# A nanobody against a DUF4825 protein

A tryptophan in a loop, set among other aromatic residues, marks this site on a DUF4825 domain-containing protein from Bacillota. Every structure and binding effect described here comes from prediction rather than measurement.

Target: MPLSEYGFVFEIDSQNCGVTIDYHFTDWYGNENLYTERALVYNSVSIFALIENLKYITFNFSGSSYSVTRDAIENNYPNYNDIFTDNSIDIGNFRQYVEQKMNDRLFVSNIFRIFEKE

Starting nanobody: QVQLQESGGGLVQPGGSLRLSCAASGFTISDYEMGWFRQAPGKEREFVAASISAIGFTNYADSVKGRFTISTDNAKNTVYLQMNSLNSGDTAVYYCAAELVYRNGRKVRNAETYWGQGTQVTVSS

A model of the two together, with the target as the first chain:
């Protein structure tokens, strides 16, 4: 999982169907590199696809916080439903519609606009 | 009080080198993510390089990879930026930055980014 090699803490909010991921570093790498945005888009799509009833994800950095809802992803991520075949993740479609799309800077920046920064 | 003081800027010819220094006071850099940003006239401040010395992490903007190297000297509480193969696109005011990222194994929230006052780098023939 992108950004995991730098350390994180994973917290579950079962009452509100949410997840919080706490990183121990900054979000400085967003602008020209899109490294942070790319990682958060990939991780949010992956986590929502794997956890059916999850409604939101919060990503915390040392000086900032980002959140995204399942509804925002499902309504704005092109071909989201196409990653599933027979209600299960199709690995080939996930590679096509998620993994390969992370190399498209315009795609990533447009999707990232649905994230809320705190 | 947290303070960051940059030095080492100046005028250099294309293909030349400069080494920037950022002396930190009021905190120990080992608990911080230390970095360099730059701002050219008419542009937004952009990320250049960052380091977290406690875990051996470094990251660079794509435009400077292979040419710039960030390093730290914890004994001097100083972070450096070695800039090689400079070109006109590197002309900017360079800012040192610091943000607390680690404190006794606990997550840090709402940390502020501290900035130096900047040092001018000008690449011209």
């Amino acid at each position: 999982m992108p950004l995991s090699e730098y350390g994180f803490v994973f917290e579950i909010d079962s009452q509100n169907c949410g997840v919080t991921i706490d990183y121990h570093f900054t979000d400085w790498y967003g602008n020209e590199n899109l490294y942070t945005e790319r990682a958060l888009v990939y991780n949010s799509v992956s986590i929502f696809a794997l956890i059916e009833n999850l409604k939101y994800i919060t990503f915390n950095f040392s000086g900032s916080s980002y959140s995204v809802t399942r509804d925002a992803i499902e309504n704005n991520y092109p071909n989201y439903n196409d990653i599933f075949t027979d209600n299960s993740i199709d690995i080939g479609n996930f590679r096509q519609y998620v993994e390969q799309k992370m190399n498209d800077r315009l795609f990533v920046s447009n999707i990232f606009r649905i994230f809320e920064k705190e | 009080q947290v303070q960051l003081q940059e030095s080492g800027g100046g005028l250099v010819q294309p293909g030349g080198s400069l080494r920037l220094s950022c002396a930190a006071s009021g905190f120990t850099i080992s608990d911080y993510e230390m970095g360099w940003f730059r701002q050219a006239p008419g542009k937004e401040r952009e990320f250049v390089a960052a380091s977290i010395s406690a875990i051996g992490f470094t990251n660079y903007a794509d435009s400077v990879k292979g040419r710039f190297t960030i390093s730290t000297d914890n004994a001097k509480n100083t972070v450096y930026l070695q800039m090689n193969s400079l070109n006109s696109g590197d002309t900017a005011v360079y800012y040192c930055a610091a943000e607390l990222v680690y404190r006794n194994g606990r997550k840090v929230r709402n940390a502020e980014t501290y900035w130096g006052q900047g040092t001018q780098v000008t690449v011209s023939s």

Numbering is sequential along each chain and follows no antibody scheme. Replacements are always in the binder, and each mutant is built from the baseline, the best design so far.

## CDR3 and its neighbours

Binder N59 in CDR2 rests on target Y29, and V101 in CDR3 on target F25 and S62. Is N59->Y with V101->H bad news for binding? Yes, very bad, the prediction says. No reliable pose emerges, perhaps because the rings need too much room.

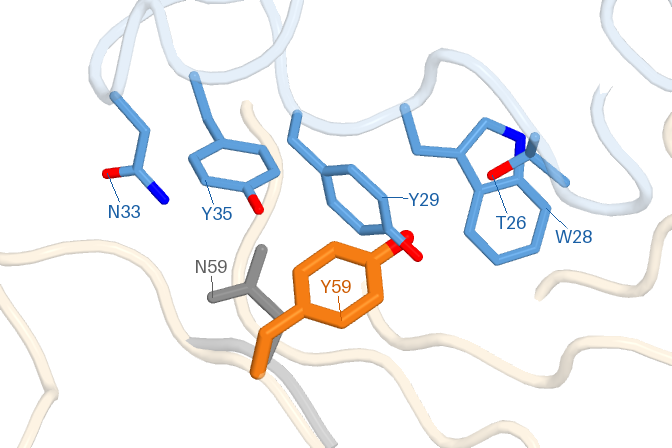
N59->Y, overlaid on the baseline pose near target W28 and Y29, with the old side chain gray, the new orange and target residues blue. Each close-up shows one of several predicted models, with close polar atoms joined by dashes; only those that persist from model to model count as bonds in the text.

G35 in CDR1 grazes target W28, while R109 in CDR3 forms a salt bridge with target D22. Would G35->E, V101->H and R109->T hurt? Yes, they are predicted to hurt badly. The complex becomes uncertain, with crowding and the loss of a charge pair both plausible causes.

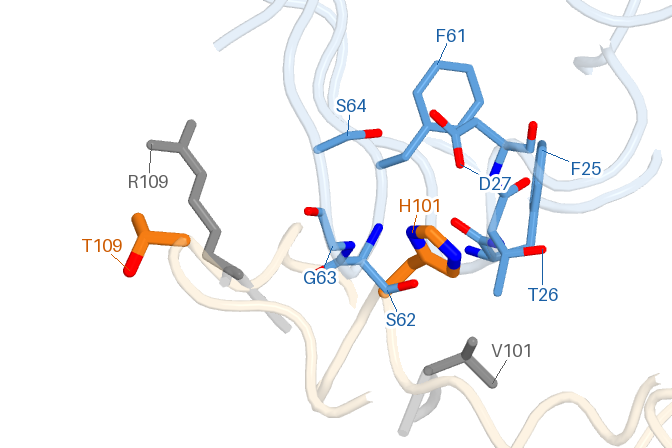
V101->H and R109->T, overlaid on the baseline pose near target F25 and S62.

K107 in CDR3 forms salt bridges with target E11 and D22. How does V101->Y with K107->N fare? Far worse in the model, with no dependable pose. Every mutant so far enlarges V101, suggesting limited space there.

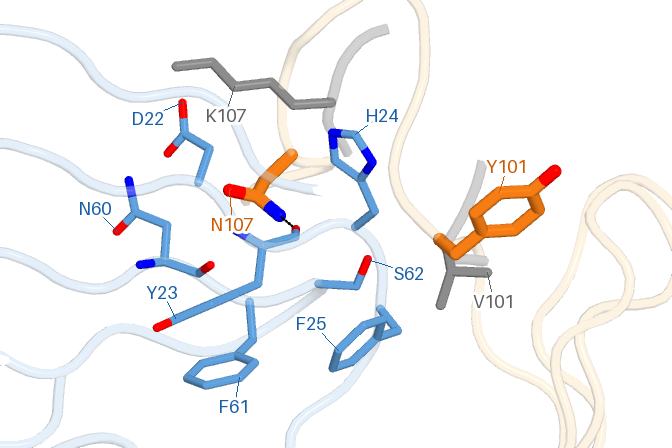
K107->N and V101->Y near target D22, H24 and F25.

I52 in CDR2 lies against target F25. Should I52->N with K107->Q be considered a gain of binding? Yes, a gain is predicted. N52 hydrogen-bonds to the backbone of target H24. Q107 gives up the salt bridges but packs against target D22 and H24, hydrogen-bonding to H24 and to the F61 backbone. Neutral polar groups seem to suit this edge, and both replacements enter the baseline.

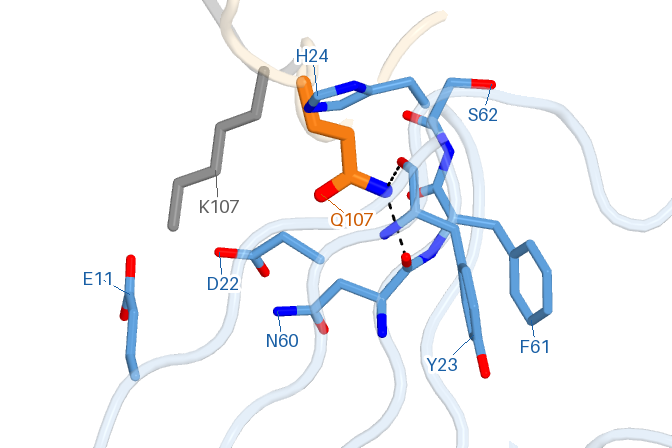
K107->Q near target E11, D22, H24 and F61.

## Around the target's tryptophan loop

E33 in CDR1 hydrogen-bonds to target T26 and Y29, and E99 in CDR3 to target S62 and the G63 backbone. Both touch target W28, while V108 skims target F61 and S62. How does the mutant with E33->I, E99->K and V108->T stack up? Far behind, as computed, without a settled pose. Lysine probably cannot stand in for E99, since its side chain donates hydrogen bonds where glutamate accepts them.

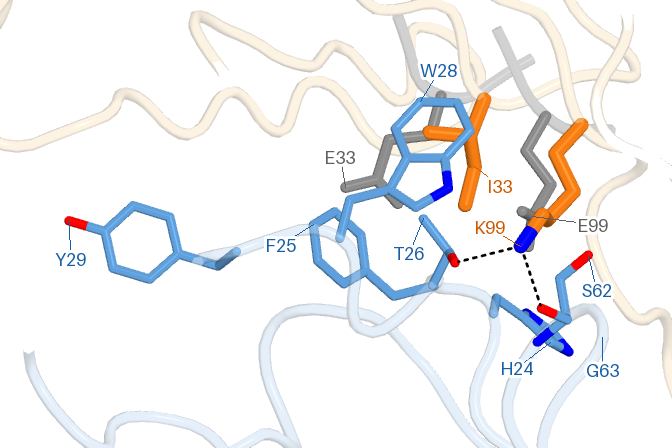
E33->I and E99->K near target T26, W28 and S62.

N110 in CDR3 pairs backbone to backbone with target S62, which E99 also holds. Is E99->L with N110->L bad news? Yes, predicted binding falls sharply and the pose is doubtful. Leucine could keep the backbone pairing but not the side-chain bonds, making E99->L the likelier cause.

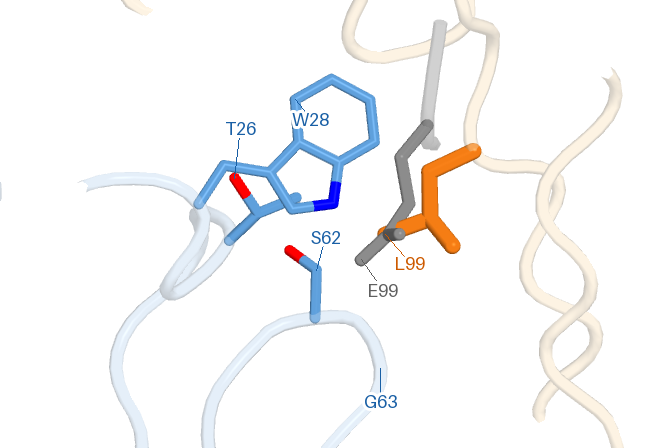
E99->L near target W28, S62 and G63.

F57 in CDR2 packs against target Y6 and Y29, and G105 in CDR3 brushes target H24. Would F57->D, V101->L and G105->A hurt? Yes, severely, by prediction. No clear pose forms. Aspartate seems a poor partner for aromatic rings, and V101 again grows.

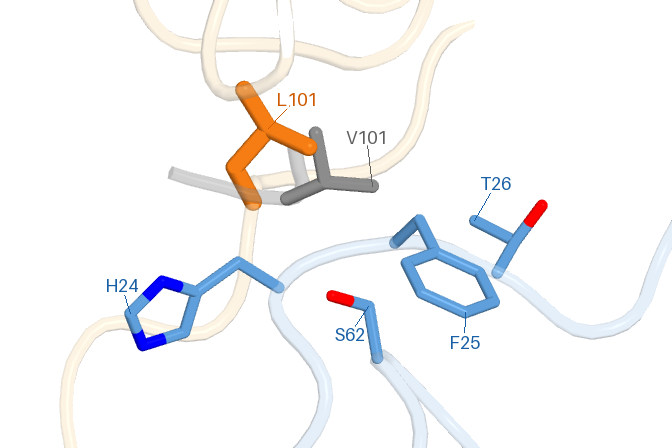
V101->L near target F25 and S62.

I55 in CDR2 touches target Y6, while E33 and N52 bond to the target loop. How does the mutant with E33->L, N52->E and I55->Y fare? Much worse in the model, and its placement is unreliable. Glutamate may fail at 52 because it cannot donate a hydrogen bond as asparagine does.

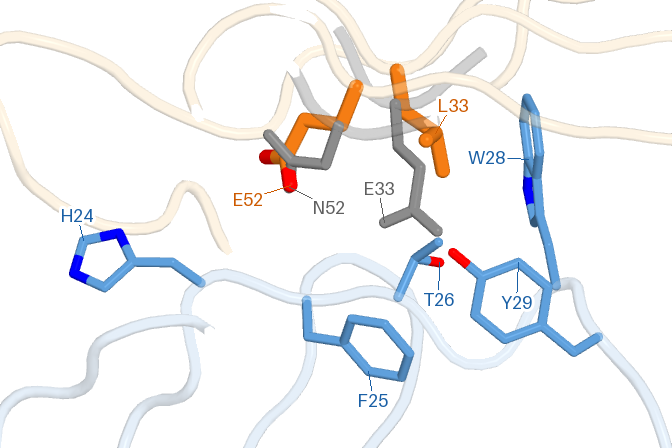
E33->L and N52->E near target H24, T26 and Y29.

## CDR2 and the target's tyrosines

A98 in CDR3 just reaches target W28, F57 meets the target tyrosines, and R109 pairs with target D22. Do F57->Y, A98->D and R109->N make a gain-of-binding mutant? No, it is predicted to lose binding. Y57 keeps target Y29 but leaves Y6, N109 has no salt bridge, and Q107 loses its bond to target H24. These losses apparently outweigh new contacts from binder D62 to target N33 and binder T113 to target W28.

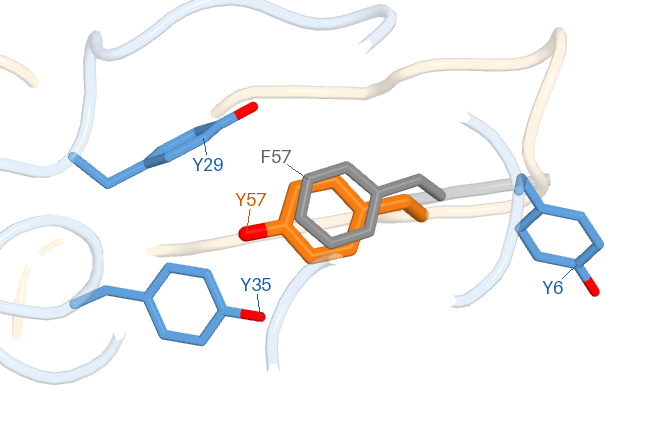
F57->Y near target Y6, Y29 and Y35.

How does F57->S with G105->I stack up, replacing the ring against target Y6 and Y29 and the glycine beside target H24? Far behind in the prediction, with no convincing pose. Serine offers little packing surface, and isoleucine may strain CDR3.

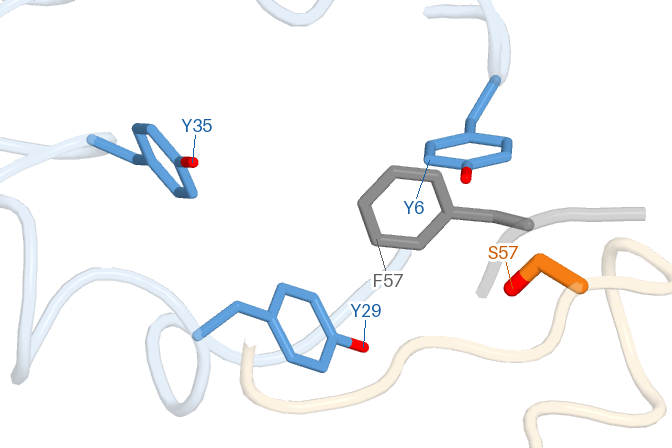
F57->S near target Y6 and Y29.

Is E33->L with N52->V, replacing the partners of target T26, Y29 and H24, bad news? Yes, a large loss is expected, and the pose is unresolved. Neither new side chain can hydrogen-bond, though their branched shapes may also fit poorly.

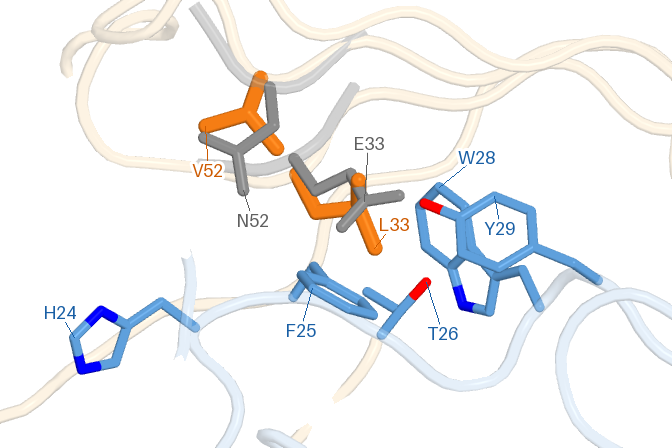
E33->L and N52->V, overlaid on the baseline pose near target H24 and T26.

T113 in CDR3 lightly touches target W28, while N52 holds target H24 and N59 meets target Y29. Would N52->T, N59->Y and T113->V hurt? Yes, greatly, according to the model, which cannot place the binder firmly. Threonine may be too short for the H24 bond, and tyrosine at 59 is again suspect.

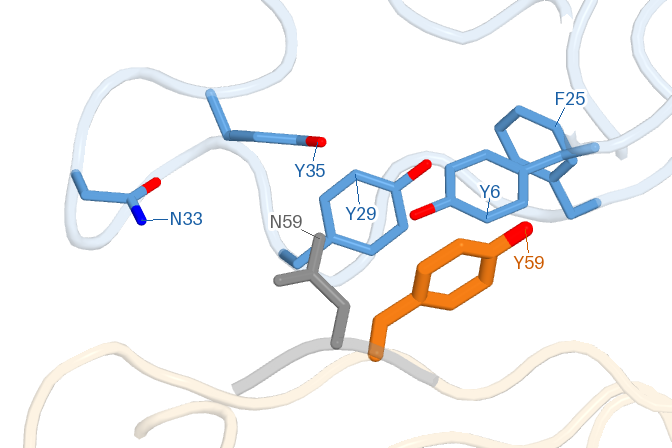
N59->Y near target Y6, Y29 and Y35.

I55 touches target Y6, N59 target Y29, and Q107 target D22, H24 and F61. How does the mutant with I55->Y, N59->L and Q107->P fare? It is predicted to fare better. Y55 packs against and hydrogen-bonds to target H24, L59 spans target Y6 and Y29, and P107 keeps only the H24 packing. Binder A50 and F57 leave target Y29, and binder Y102 leaves target H24. Leucine plausibly suits the aromatic patch, but no replacement is isolated, and all three join the baseline.

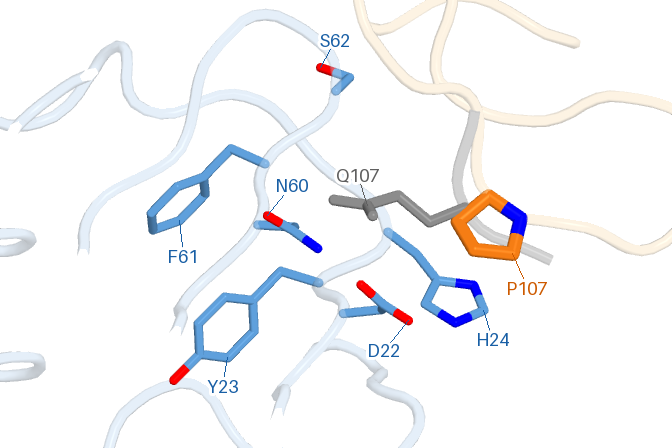
Q107->P near target D22, H24 and F61.

F57 now packs against target Y6 and F25, alongside L59, while A98 still grazes target W28. Do F57->I, L59->D and A98->P give a gain of binding? No, a steep loss is predicted, with no trustworthy pose. Aspartate likely disrupts the hydrophobic patch, and proline may distort the base of CDR3.

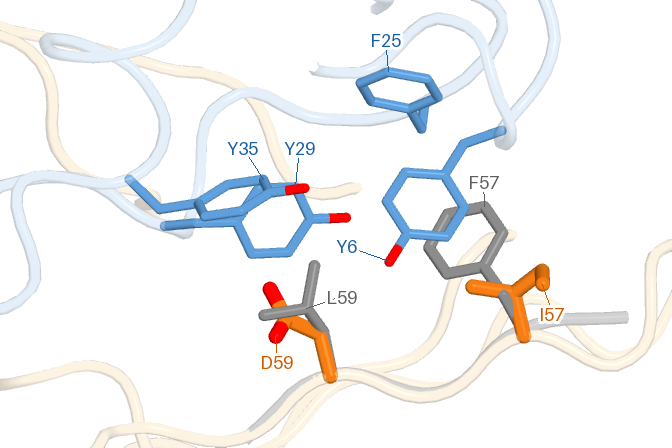
F57->I and L59->D, overlaid on the baseline pose near target Y6, F25 and Y29.

## Between CDR1 and CDR3

A97 in CDR3 sits against target W28, P107 against target H24, and V108 close to target F61 and S62. How does the mutant with A97->W, P107->L and V108->E stack up? Far behind, as modelled, with its pose in doubt. A tryptophan at 97 probably takes space that target W28 needs.

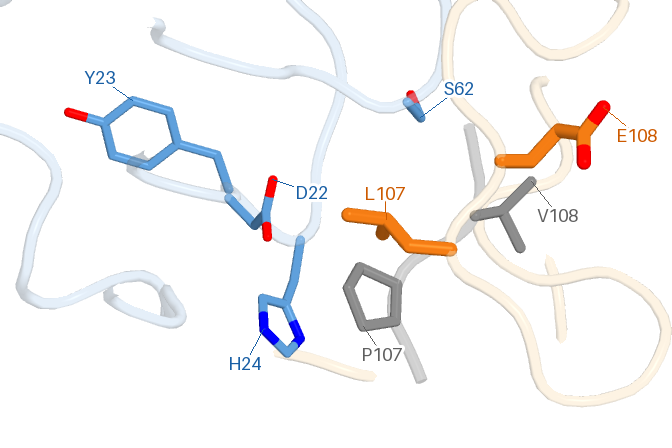
P107->L and V108->E, overlaid on the baseline pose near target D22 and H24.

E33 and E99 still flank target T26 and W28, and F57 covers target Y6 and F25. Are E33->I, F57->V and E99->I bad news? Yes, predicted binding drops steeply and no firm pose remains. Losing the E99 bonds and the F57 ring together could explain it.

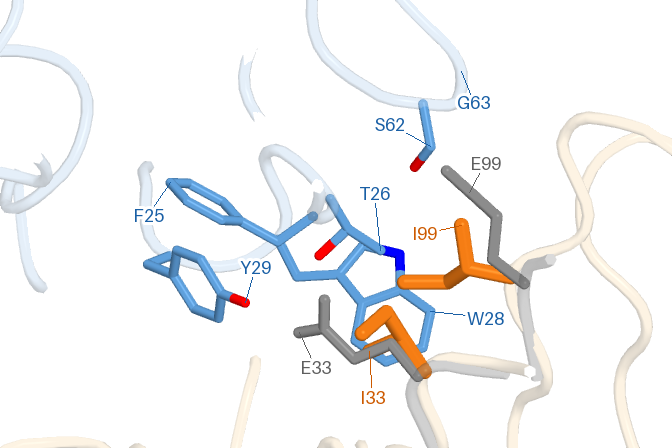
E33->I and E99->I, overlaid on the baseline pose near target T26, W28 and S62.

L100 in CDR3 skims target S62, and T113 packs against target W28. R109 now adds bonds to the backbone of target Y23 and F61 to its salt bridge. Would L100->F, R109->N and T113->V hurt? Yes, a large loss is predicted, leaving the complex ill-defined. Asparagine likely lacks the reach and charge for that network.

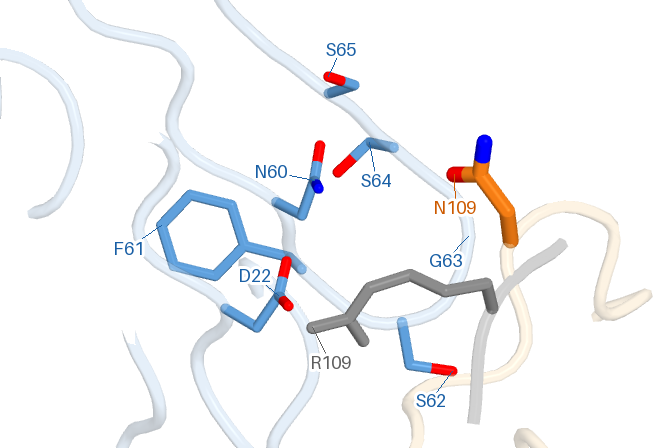
R109->N near target D22, N60 and F61.

E33 bonds to target T26 and Y29, Y55 bonds to target H24, and L100 hardly meets target S62. How does the mutant with E33->A, Y55->S and L100->E fare? Far better in the prediction. A33 packs against target F25 and W28, S55 makes no lasting contact, and E100 stays marginal. Binder A50 and N52 gain target F25 and binder F57 gains target E5, while some contacts with target N33 and S62 disappear. Alanine may let the aromatic loop settle closer, as leucine and isoleucine might not, though its effect is not isolated. All three replacements are kept.

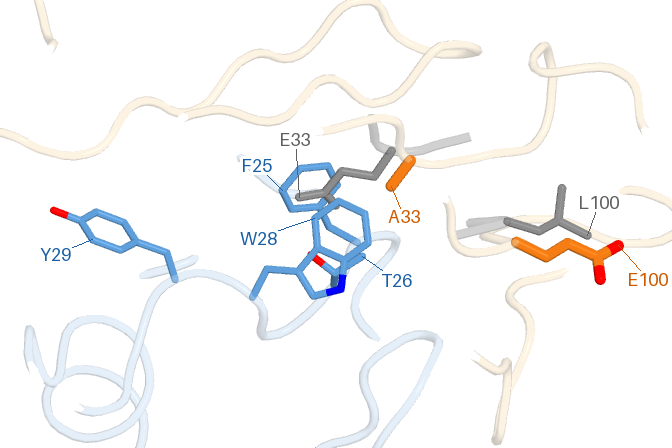
E33->A and L100->E near target F25, T26 and W28.

## What the target wants

That mutant is the best overall, predicted to bind far better than the start. It carries E33->A, I52->N, I55->S, N59->L, L100->E and K107->P.

Final nanobody: QVQLQESGGGLVQPGGSLRLSCAASGFTISDYAMGWFRQAPGKEREFVAASNSASGFTLYADSVKGRFTISTDNAKNTVYLQMNSLNSGDTAVYYCAAEEVYRNGRPVRNAETYWGQGTQVTVSS

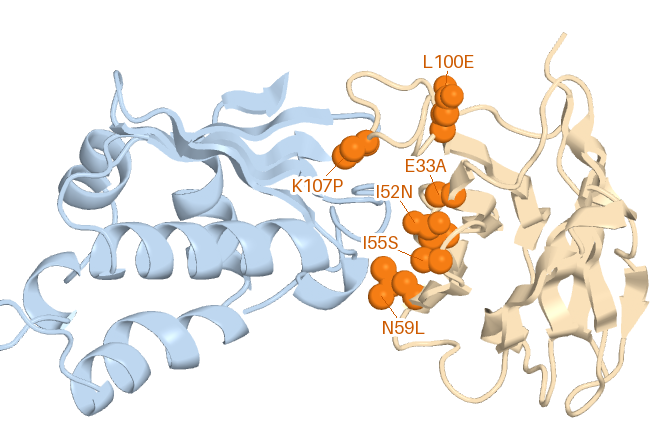
The whole final complex, with the target pale blue, the binder pale orange and side chains that differ from the start as orange spheres.

The predictions favor a hydrophobic cradle for target F25, W28 and Y29, built from small binder residues A33, A50 and A97 and framework rings F37 and F47. Binder F57 and L59 extend it to target Y6, while V101 and P107 pack against target H24.

They also favor a few polar anchors on the binder: N52 for the target H24 backbone, Y102 for H24 itself, E99 for target W28, S62 and G63, and R109 for target D22. The backbone at 110 and 111 pairs with target S62.

The predictions argue against enlarging 97 or 101, branched hydrophobic residues at 33, tyrosine or aspartate at 59, and replacing F57, E99 or R109. Every mutant combines replacements, so these preferences remain inferences.